# An antibody Fv against bacterioferritin-associated ferredoxin

A glycine, wedged between a glutamate and a pair of cysteines, marked the site that this antibody Fv faced on its target, bacterioferritin-associated ferredoxin. All structures and changes in binding described here came from a computer model's assessment of each variant, and none was measured.

Target sequence: MYVCLCQGVTDGQIRDAIYEGCCSYKDVRQTLGVASQCGKCACLAKQVVRETLTELQATQAALPYPVEFTAA

Starting design: VH: QVQLQQSGPEVVKPGASVKMSCKASGYNFLYHLMHWVRQKPGQGLDWIGYISFLTGGADYDEKFKGKATLTSDTSTSTAYMELSSLRSEDTAVYYCARLTYFPPNPNSSDYWGQGTLVTVSS VL: DIVMTQSPDSLAVSLGERVTMNCKSSQSVYGSDIQMNLLAWYQQKPGQSPKLLIYWASNRASGVPDRFSGSGSGTDFTLTISSVQAEDVAVYYCQQHYDSMTFGGGTKLEIK

Predicted complex (target, then binder):
């Protein structure tokens, strides 16, 4: 579903950018070119970013394997 | 596997320009910025700027505006940096880097190229 | 511009000692979207590219031993190595991602 019709950016594309390592709305805007042309587009995009980051932080905290590893 | 393969070392004279490359492979490069970082001999890390493969848009730290030009070719997944009007103080290793601050899987991390040494000598 | 100031410039310690090094930012690096301080620590061993150790001030990157820990908030951050090993000889850089990107000047760790 499109979040920014002017730039043709979907909510799926924003989520994928975050899955690839974006950690802010600014990161997503710089990477995908999401324009802050109107408050509606920016608000929807920021909401998708916030929701996705919150979801991934919760998922990462629940991972069964620790992110640290001691080299043998 | 993620790889950032940079072009080989350059030795040039003052006033020349050099264009170096950074080929990205092993990841979805359209969803990442490519950053460039300078390290002069015996000195720290100095951020130059970034480029988006998807948009072609670039931005630079103020001291590199007019010195560095970032471009990319999405068909070859390659980012380029051109340094102009080189002087001896531009002698450094130049890195490209994919930086990740939210690794959603345990093997995700940032990745750096091996560096391109540019030596500016008379 | 956010200036990152590291101290000390260098340290020499014995194997197994606890080490702390500091990083101070000229302004807050708190990212409201992720609700974390957008501060990373990098390790650069001689002749190598930098390697990410810590992201968001306190989270260890994949494969980083748990003897490395980060702490702090606001503008004051600390990297701690609880028991220094021979392979920890490197320069350590802090780096902010709040506005563009800025590295600190580095702290060189040596074994005496």
């Amino acid at each position: 579903m499109y979040v920014c019709l002017c730039q043709g950016v979907t909510d799926g594309q924003i989520r994928d950018a975050i899955y690839e390592g974006c950690c802010s709305y600014k990161d997503v805007r710089q990477t995908l070119g999401v324009a802050s042309q109107c408050g509606k587009c920016a608000c929807l995009a920021k909401q998708v970013v916030r929701e996705t980051l919150t979801e991934l932080q919760a998922t990462q905290a629940a991972l069964p394997y620790p992110v640290e590893f001691t080299a043998a | 596997q993620v790889q950032l393969q940079q072009s080989g070392p350059e030795v040039v004279k003052p006033g020349a320009s050099v264009k170096m490359s950074c080929k990205a492979s092993g990841y979805n490069f359209l969803y990442h910025l490519m950053h460039w970082v300078r390290q002069k001999p015996g000195q720290g890390l100095d951020w130059i700027g970034y480029i988006s493969f998807l948009t072609g848009g670039a931005d630079y730290d103020e001291k590199f505006k007019g010195k560095a030009t970032l471009t990319s070719d999405t068909s070859t997944s390659t980012a380029y940096m051109e340094l102009s009007s080189l002087r001896s103080e531009d002698t450094a290793v130049y890195y490209c880097a994919r930086l990740t601050y939210f690794p959603p899987n345990p093997n995700s991390s940032d990745y750096w190229g091996q560096g391109t040494l540019v030596t500016v000598s008379s | 511009d956010i200036v990152m100031t590291q101290s000390p410039d260098s340290l020499a310690v014995s194997l197994g000692e606890r080490v702390t090094m500091n990083c101070k930012s000229s302004q807050s690096v708190y990212g409201s979207d992720i609700q974390m301080n957008l501060l990373a620590w990098y390790q650069q061993k001689p002749g190598q590219s930098p390697k990410l150790l810590i992201y968001w001030a306190s989270n260890r990157a994949s494969g980083v031993p748990d003897r490395f820990s980060g702490s702090g908030s606001g503008t004051d951050f600390t990297l701690t190595i609880s028991s220094v090993q021979a392979e920890d000889v490197a320069v350590y850089y802090c780096q902010q991602h709040y506005d563009s990107m800025t590295f600190g000047g580095g702290t060189k760790l040596e074994i005496k």

HC and LC denote the antibody's heavy and light chains, each numbered sequentially, and residues without either label belong to the target. At the start, HC CDR3 lay across the Gly21 loop and reached the helix bearing Leu53 and Leu56. HC CDR1 and CDR2 covered Glu20 and the stretch from Gln30 to Leu32, while the LC met Lys26, Asp27 and Gln57. Each step was made on the working design, the best one up to that point.

## The heavy-chain loops and their light-chain neighbors

Step 1 changed HC leucine 33 to phenylalanine, HC threonine 100 to valine and LC methionine 36 to isoleucine. The old residues had rested against Gln30 and Thr31, lain on Gly21 and grazed Gln57, respectively. The predicted outcome for engagement of the target was a large loss. The model could not place the variant reliably, so no contacts explained the result.

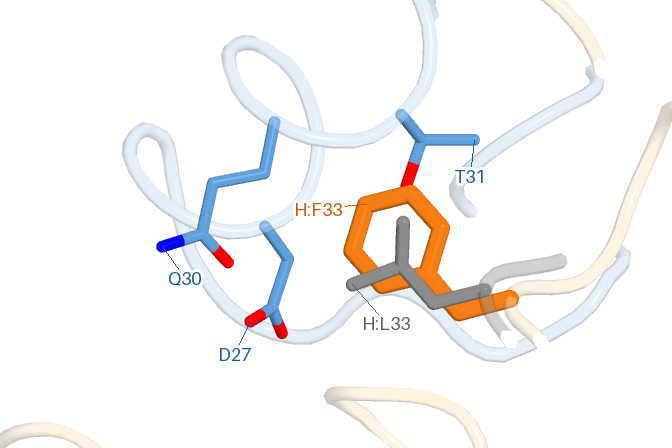
HC leucine 33 to phenylalanine near Asp27, Gln30 and Thr31, overlaid on the earlier design's pose, with the old side chain gray, the new one orange and target residues blue. Throughout, dashed lines are the polar contacts of just the one model drawn; the description keeps to bonds found in a majority of the models.

Step 2 paired HC phenylalanine 102 to leucine with LC methionine 36 to isoleucine. The ring had covered Gly21, Leu53 and Leu56, while the methionine only brushed Gln57. The variant's affinity was estimated to be far lower than that of the working design. Its pose was uncertain, and either replacement could have been responsible.

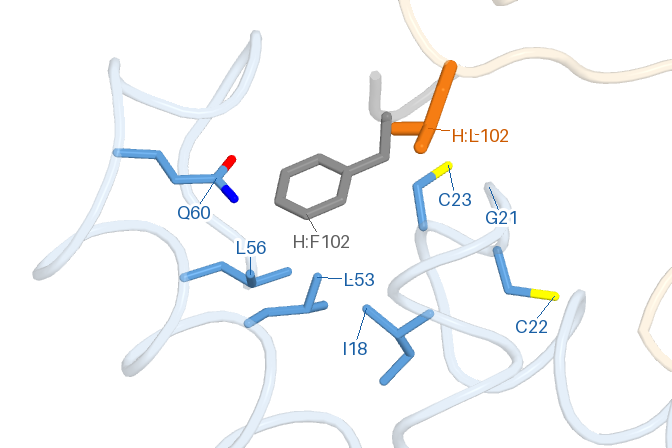
HC phenylalanine 102 to leucine, with Gly21, Leu53 and Leu56.

Step 3 changed HC leucine 33 to tyrosine, beside Gln30 and Thr31, and HC tyrosine 101 to leucine, where the ring had leaned on Cys23. Carrying these, the modelled complex appeared far less stable than the working design. No dependable arrangement emerged. An aromatic ring at HC position 33 may have been too bulky for the space against the helix.

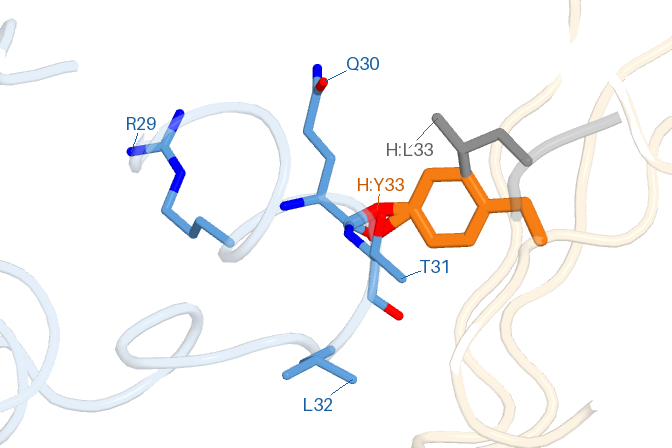
HC leucine 33 to tyrosine, with Gln30, Thr31 and Leu32.

Step 4 combined HC tyrosine 50 to asparagine with HC phenylalanine 102 to arginine, removing rings from Gln30 and from the Gly21, Leu53 and Leu56 patch. With both introduced, the computed verdict for binding was essentially no change, and they were not kept. HC Asn50 hardly reached Gln30, though HC Ser52 gained contact with Thr31. HC Arg102 lay along Leu56 and hydrogen-bonded to the backbone of Ile18 and Tyr19, so polar contacts may have offset the lost aromatic surface.

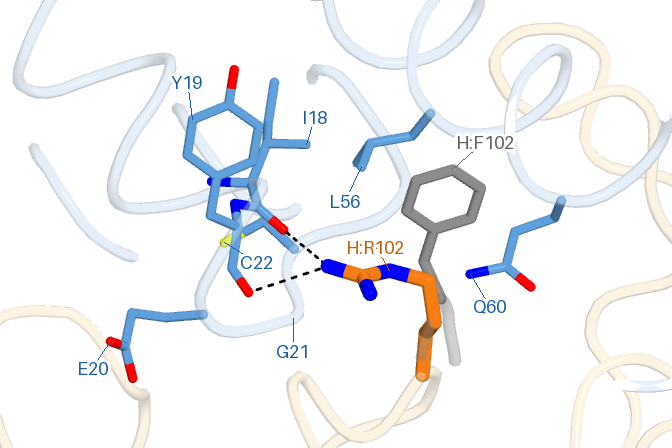
HC phenylalanine 102 to arginine, with Ile18, Tyr19 and Leu56.

Step 5 changed HC tyrosine 50 to tryptophan and LC leucine 38 to valine, residues that had touched Gln30 and Cys23, respectively. With this pair on the binder, affinity was expected to fall steeply. The model found no convincing pose. Crowding by tryptophan and lost reach with valine were both possible causes.

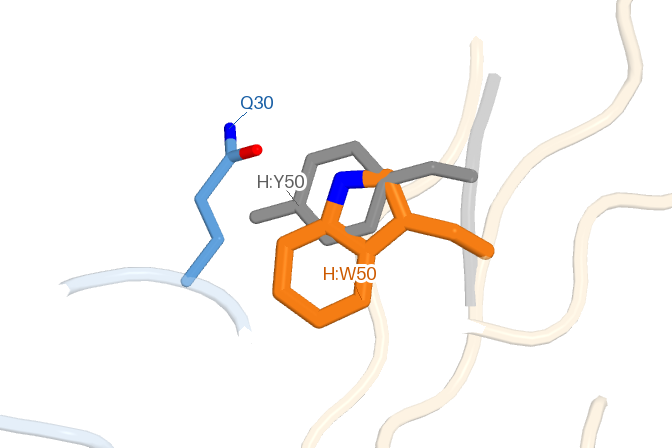
HC tyrosine 50 to tryptophan, beside Gln30.

Step 6 brought together HC tyrosine 31 to arginine and HC leucine 33 to phenylalanine. The tyrosine had spread over Asp16, Ala17, Glu20 and Leu32, and the leucine over Gln30 and Thr31. The predicted outcome for engagement was a heavy loss, with the binding geometry unresolved. Arginine might have looked suited to the acidic neighbors, but any benefit could have been masked by the ring at HC position 33.

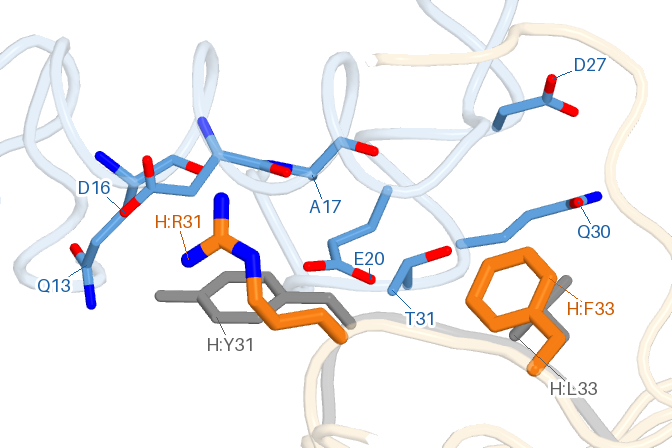
HC tyrosine 31 to arginine and HC leucine 33 to phenylalanine, overlaid on the earlier design's pose, with Asp16, Glu20, Gln30 and Thr31.

Step 7 changed HC phenylalanine 102 to asparagine and LC isoleucine 34 to tyrosine. Both had touched Leu53. The ring had also met Gly21 and Leu56, and the isoleucine had contacted Gln57, hydrogen-bonding to it through its own backbone. Affinity was estimated to be lower than that of the working design. No trustworthy pose was available, but altering both partners of Leu53 plausibly disturbed that hydrophobic patch.

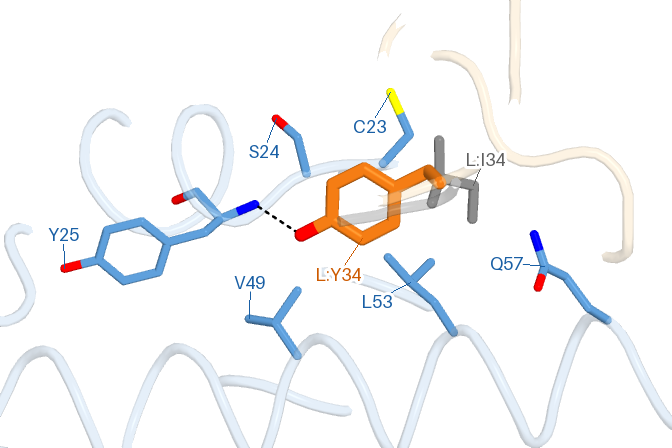
LC isoleucine 34 to tyrosine, with Cys23, Leu53 and Gln57.

## The rim around Gln30 and Leu32

Step 8 introduced HC leucine 54 to arginine and LC serine 100 to aspartate. The leucine had rested on Leu32, and the serine had no lasting target contact. The modelled complex appeared more stable than the working design, and this variant took its place.

HC Arg54 stayed against Leu32 while hydrogen-bonding to the backbone of Gln7, Gly8 and Leu32. LC Asp100 hydrogen-bonded to Gln30, and LC Asp33 gained a salt bridge with Arg50. Arginine probably suited this spot because its hydrocarbon stem could stand in for leucine while its tip reached backbone carbonyls. The two replacements' contributions were not separated.

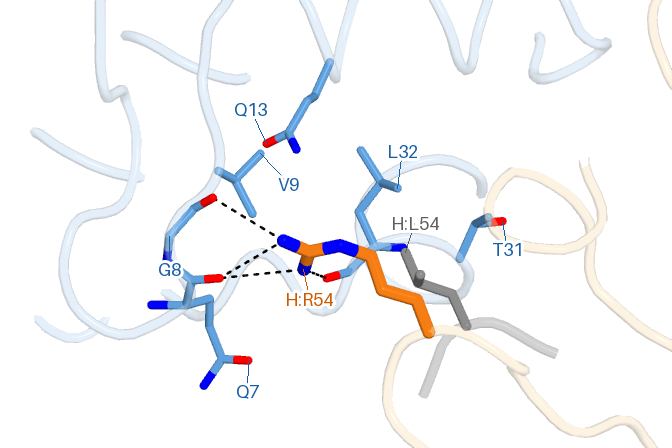
HC leucine 54 to arginine, with Gln7, Gly8 and Leu32.

## Around Glu20 and Gly21

Step 9 changed HC tyrosine 101 to leucine, HC proline 104 to tyrosine and HC serine 108 to asparagine. In the working design, the tyrosine touched Cys23 and Asp27 and shared a backbone hydrogen bond with Gly21. The proline skimmed Gln60, Pro66 and Val67, and the serine met Glu20. The computed verdict for binding was little change, so the working design stood.

HC Leu101 retained only Cys23. HC Tyr104 settled on Tyr19 and Leu56, and HC Asn108 added hydrogen bonds to the backbone of Tyr19 and Glu20. Gains and losses may have cancelled. Since leucine at HC position 101 was tolerated here, HC Tyr33 became the likelier cause of the drop in step 3.

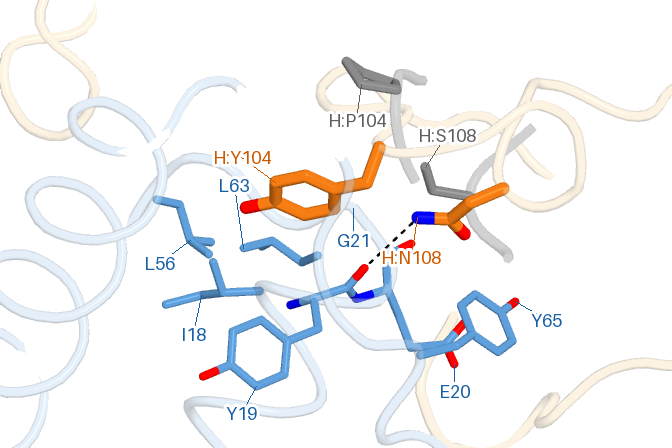
HC proline 104 to tyrosine and HC serine 108 to asparagine, with Tyr19, Glu20 and Leu56.

Step 10 combined HC tyrosine 31 to arginine, HC histidine 32 to asparagine and LC leucine 38 to tyrosine. The tyrosine had spanned Gln13, Asp16, Ala17, Glu20 and Leu32, the histidine had hydrogen-bonded to Glu20, and the leucine had grazed Cys23. With these on the binder, affinity was expected to fall sharply, and the complex could not be modelled with confidence. As in step 6, losing the broad face of HC Tyr31 was a plausible but unproven cause.

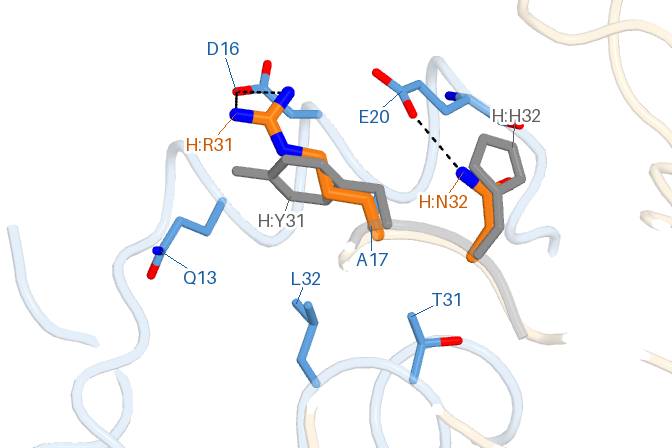
HC tyrosine 31 to arginine and HC histidine 32 to asparagine, with Asp16, Ala17, Glu20 and Leu32.

Step 11 changed HC histidine 32 to lysine, HC phenylalanine 102 to leucine and HC proline 104 to serine. The histidine had bonded to Glu20, and the proline had skimmed Gln60, Pro66 and Val67. The phenylalanine had covered Gly21, Leu53 and Leu56, with a backbone hydrogen bond to Gly21. The predicted outcome for engagement was a loss.

HC Lys32 formed a salt bridge with Glu20, LC Leu38 moved onto Cys23, and HC Ser104 only brushed Gln60. HC Leu102, however, gave up both Leu53 and the Gly21 hydrogen bond, which may have outweighed the new charge pair.

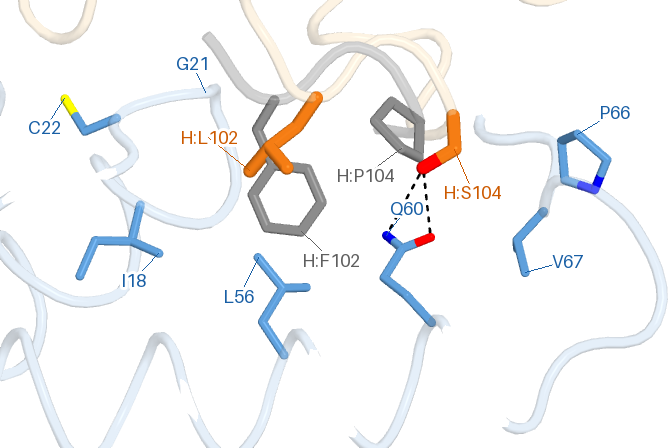
HC phenylalanine 102 to leucine and HC proline 104 to serine, with Gly21, Leu56 and Gln60.

Step 12 paired HC threonine 100 to valine with HC phenylalanine 102 to methionine. The threonine by then had no persistent contact, while the ring sat on Gly21, Leu53 and Leu56. Affinity was estimated to be close to that of the working design, which was retained. HC Val100 met Gly21, and HC Met102 reached Ile18, Leu53 and Leu56, although its backbone bond to Gly21 was absent and HC Tyr101 left Asp27. Methionine's flexible, unbranched chain apparently covered the patch about as well as the ring.

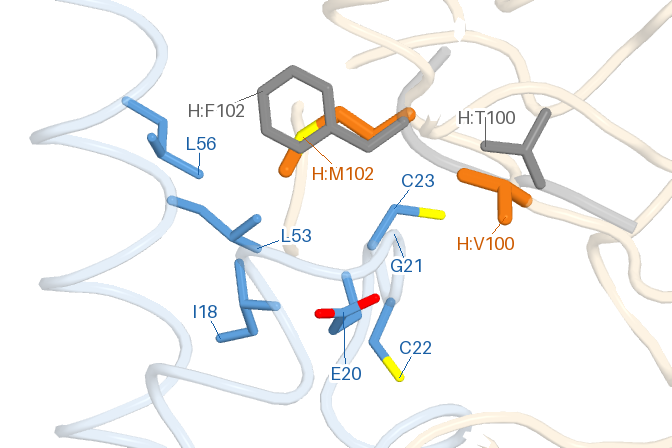
HC threonine 100 to valine and HC phenylalanine 102 to methionine, with Ile18, Gly21, Leu53 and Leu56.

## From Lys26 to Gly33, and the adjoining HC CDR3 patch

Step 13 changed HC leucine 33 to tyrosine, HC threonine 55 to asparagine and LC tyrosine 98 to threonine. The leucine had lain against Gln30 and Thr31, the threonine had lightly touched Thr31, Leu32 and Gly33, and the tyrosine had grazed Lys26. The modelled complex appeared far less stable than the working design and had no well-defined pose. Every variant with a ring at HC position 33 had fared this way, suggesting limited room there, although none tested the ring alone.

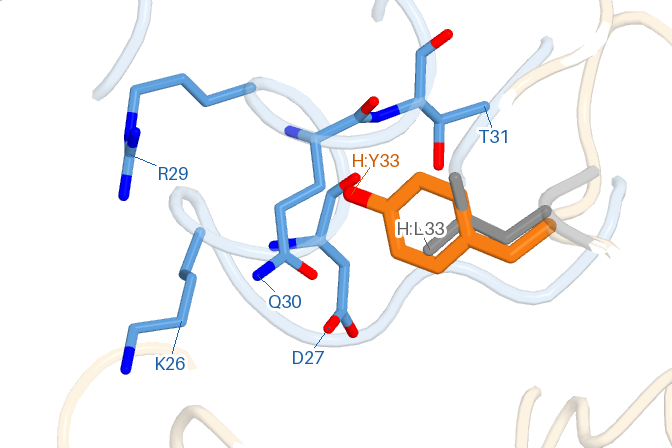
HC leucine 33 to tyrosine, overlaid on the earlier design's pose, with Asp27, Gln30 and Thr31.

Step 14 combined HC threonine 55 to asparagine, at the fringe of Thr31 to Gly33, with HC phenylalanine 102 to leucine, over Gly21, Leu53 and Leu56. The computed verdict for binding was impairment. HC Asn55 remained peripheral. HC Leu102 touched Ile18, Gly21, Cys22, Cys23 and Leu56, but again lacked Leu53 and the Gly21 backbone bond. Leucine was perhaps too short to span the patch, however many nearer residues it met.

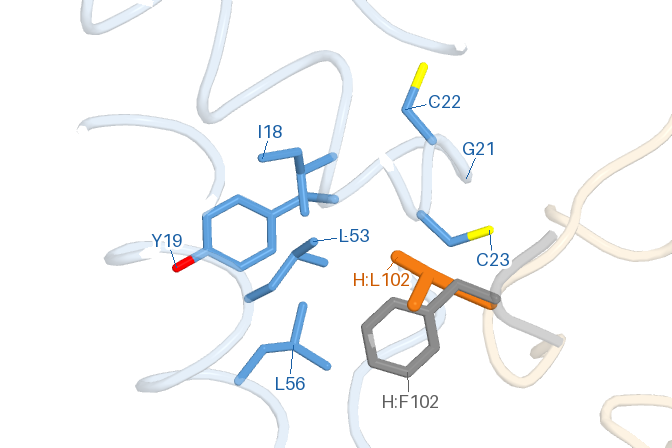
HC phenylalanine 102 to leucine, with Ile18, Gly21, Cys23, Leu53 and Leu56.

## HC CDR3 between Tyr19 and Leu56

Step 15 changed HC threonine 100 to valine, HC proline 104 to arginine and LC tyrosine 98 to valine. The threonine had no stable partner, the proline skimmed Gln60, Pro66 and Val67, and the tyrosine brushed Lys26. With this set on the binder, affinity was expected to rise, and the variant became the working design.

HC Arg104 lay along Leu56 and hydrogen-bonded to the Tyr19 backbone, while both valines made only glancing contact. Elsewhere, LC Asp100 gained a salt bridge with Lys26, HC Thr55 met Leu32 and LC Leu38 met Cys23, though HC Tyr101 lost Asp27. The arginine's reach offered a likely explanation, but the step did not isolate it.

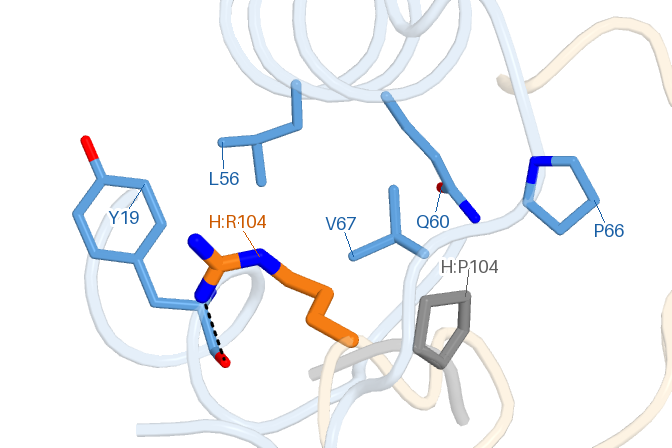
HC proline 104 to arginine, with Tyr19, Leu56 and Gln60.

Step 16 paired HC tyrosine 101 to proline with HC phenylalanine 102 to methionine. Both old residues had backbone hydrogen bonds with Gly21. The tyrosine had also touched Cys23, and the phenylalanine Gly21, Leu53 and Leu56. The predicted outcome for engagement was an improvement, and both replacements were carried forward.

HC Pro101 kept Cys23 but lost its Gly21 bond. HC Met102 retained its own and fitted against Ile18, Gly21, Cys23 and Leu53. HC Val100 closed onto Gly21 and HC Asn28 hydrogen-bonded to Glu20. LC Leu38 left Cys23, LC His97 lay less closely against Asp27, and the salt bridge between LC Asp100 and Lys26 disappeared. Proline may have stiffened the loop in a favorable shape, since methionine had brought no evident gain in step 12, but the backgrounds differed.

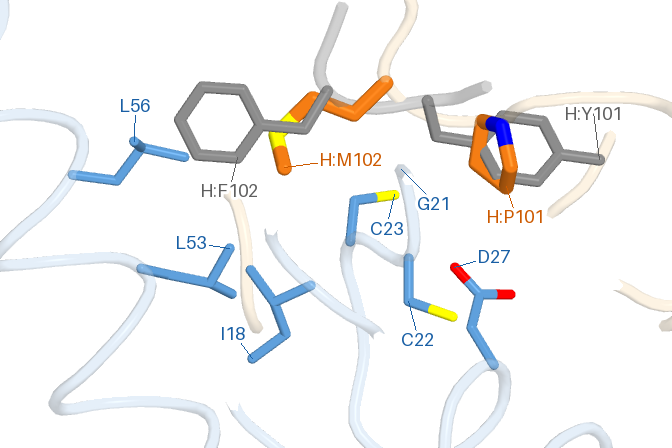
HC tyrosine 101 to proline and HC phenylalanine 102 to methionine, with Ile18, Gly21, Cys23 and Leu53.

## The assembled interface

The step 16 variant was the best overall, predicted to bind far better than the start, with moderate confidence in its interface. It carried HC Arg54, Val100, Pro101, Met102 and Arg104, together with LC Val98 and Asp100.

Final design: VH: QVQLQQSGPEVVKPGASVKMSCKASGYNFLYHLMHWVRQKPGQGLDWIGYISFRTGGADYDEKFKGKATLTSDTSTSTAYMELSSLRSEDTAVYYCARLVPMPRNPNSSDYWGQGTLVTVSS VL: DIVMTQSPDSLAVSLGERVTMNCKSSQSVYGSDIQMNLLAWYQQKPGQSPKLLIYWASNRASGVPDRFSGSGSGTDFTLTISSVQAEDVAVYYCQQHVDDMTFGGGTKLEIK

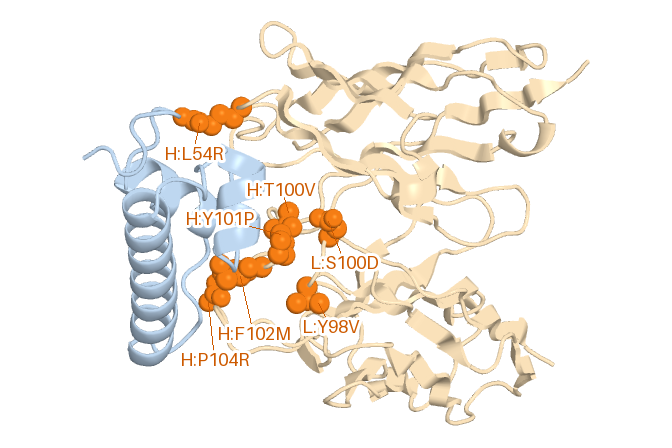
The whole final complex, with the target pale blue, the binder pale orange and side chains that differ from the start as orange spheres.

## What the target wanted from a binder

At the Gly21 loop, the predictions favored valine and proline at HC positions 100 and 101, followed by a nonpolar side chain long enough to reach Leu53, either methionine or phenylalanine. LC Ile34 shared that patch. Around Glu20 they favored keeping the broad ring of HC Tyr31 and the hydrogen bonds of HC His32 and Asn28, while Gln30 and Thr31 suited HC Leu33, Tyr50 and Ser52.

At the rim, the predictions favored long side chains able to reach the target's backbone, most clearly HC Arg54. The case for HC Arg104 was weaker, as its contacts did not persist in the final model, where HC Asn105 met Glu68 and Phe69. LC Asp99, His97 and Asp100 supplied polar partners for Lys26, Asp27 and Gln30, respectively.

The predictions argued against rings at HC position 33, arginine at HC position 31 and leucine at HC position 102. Variants altering LC Met36 or Leu38, or carrying HC Asn55, also fared poorly in the model. Because every step combined replacements, these preferences remained inferences from computed trends.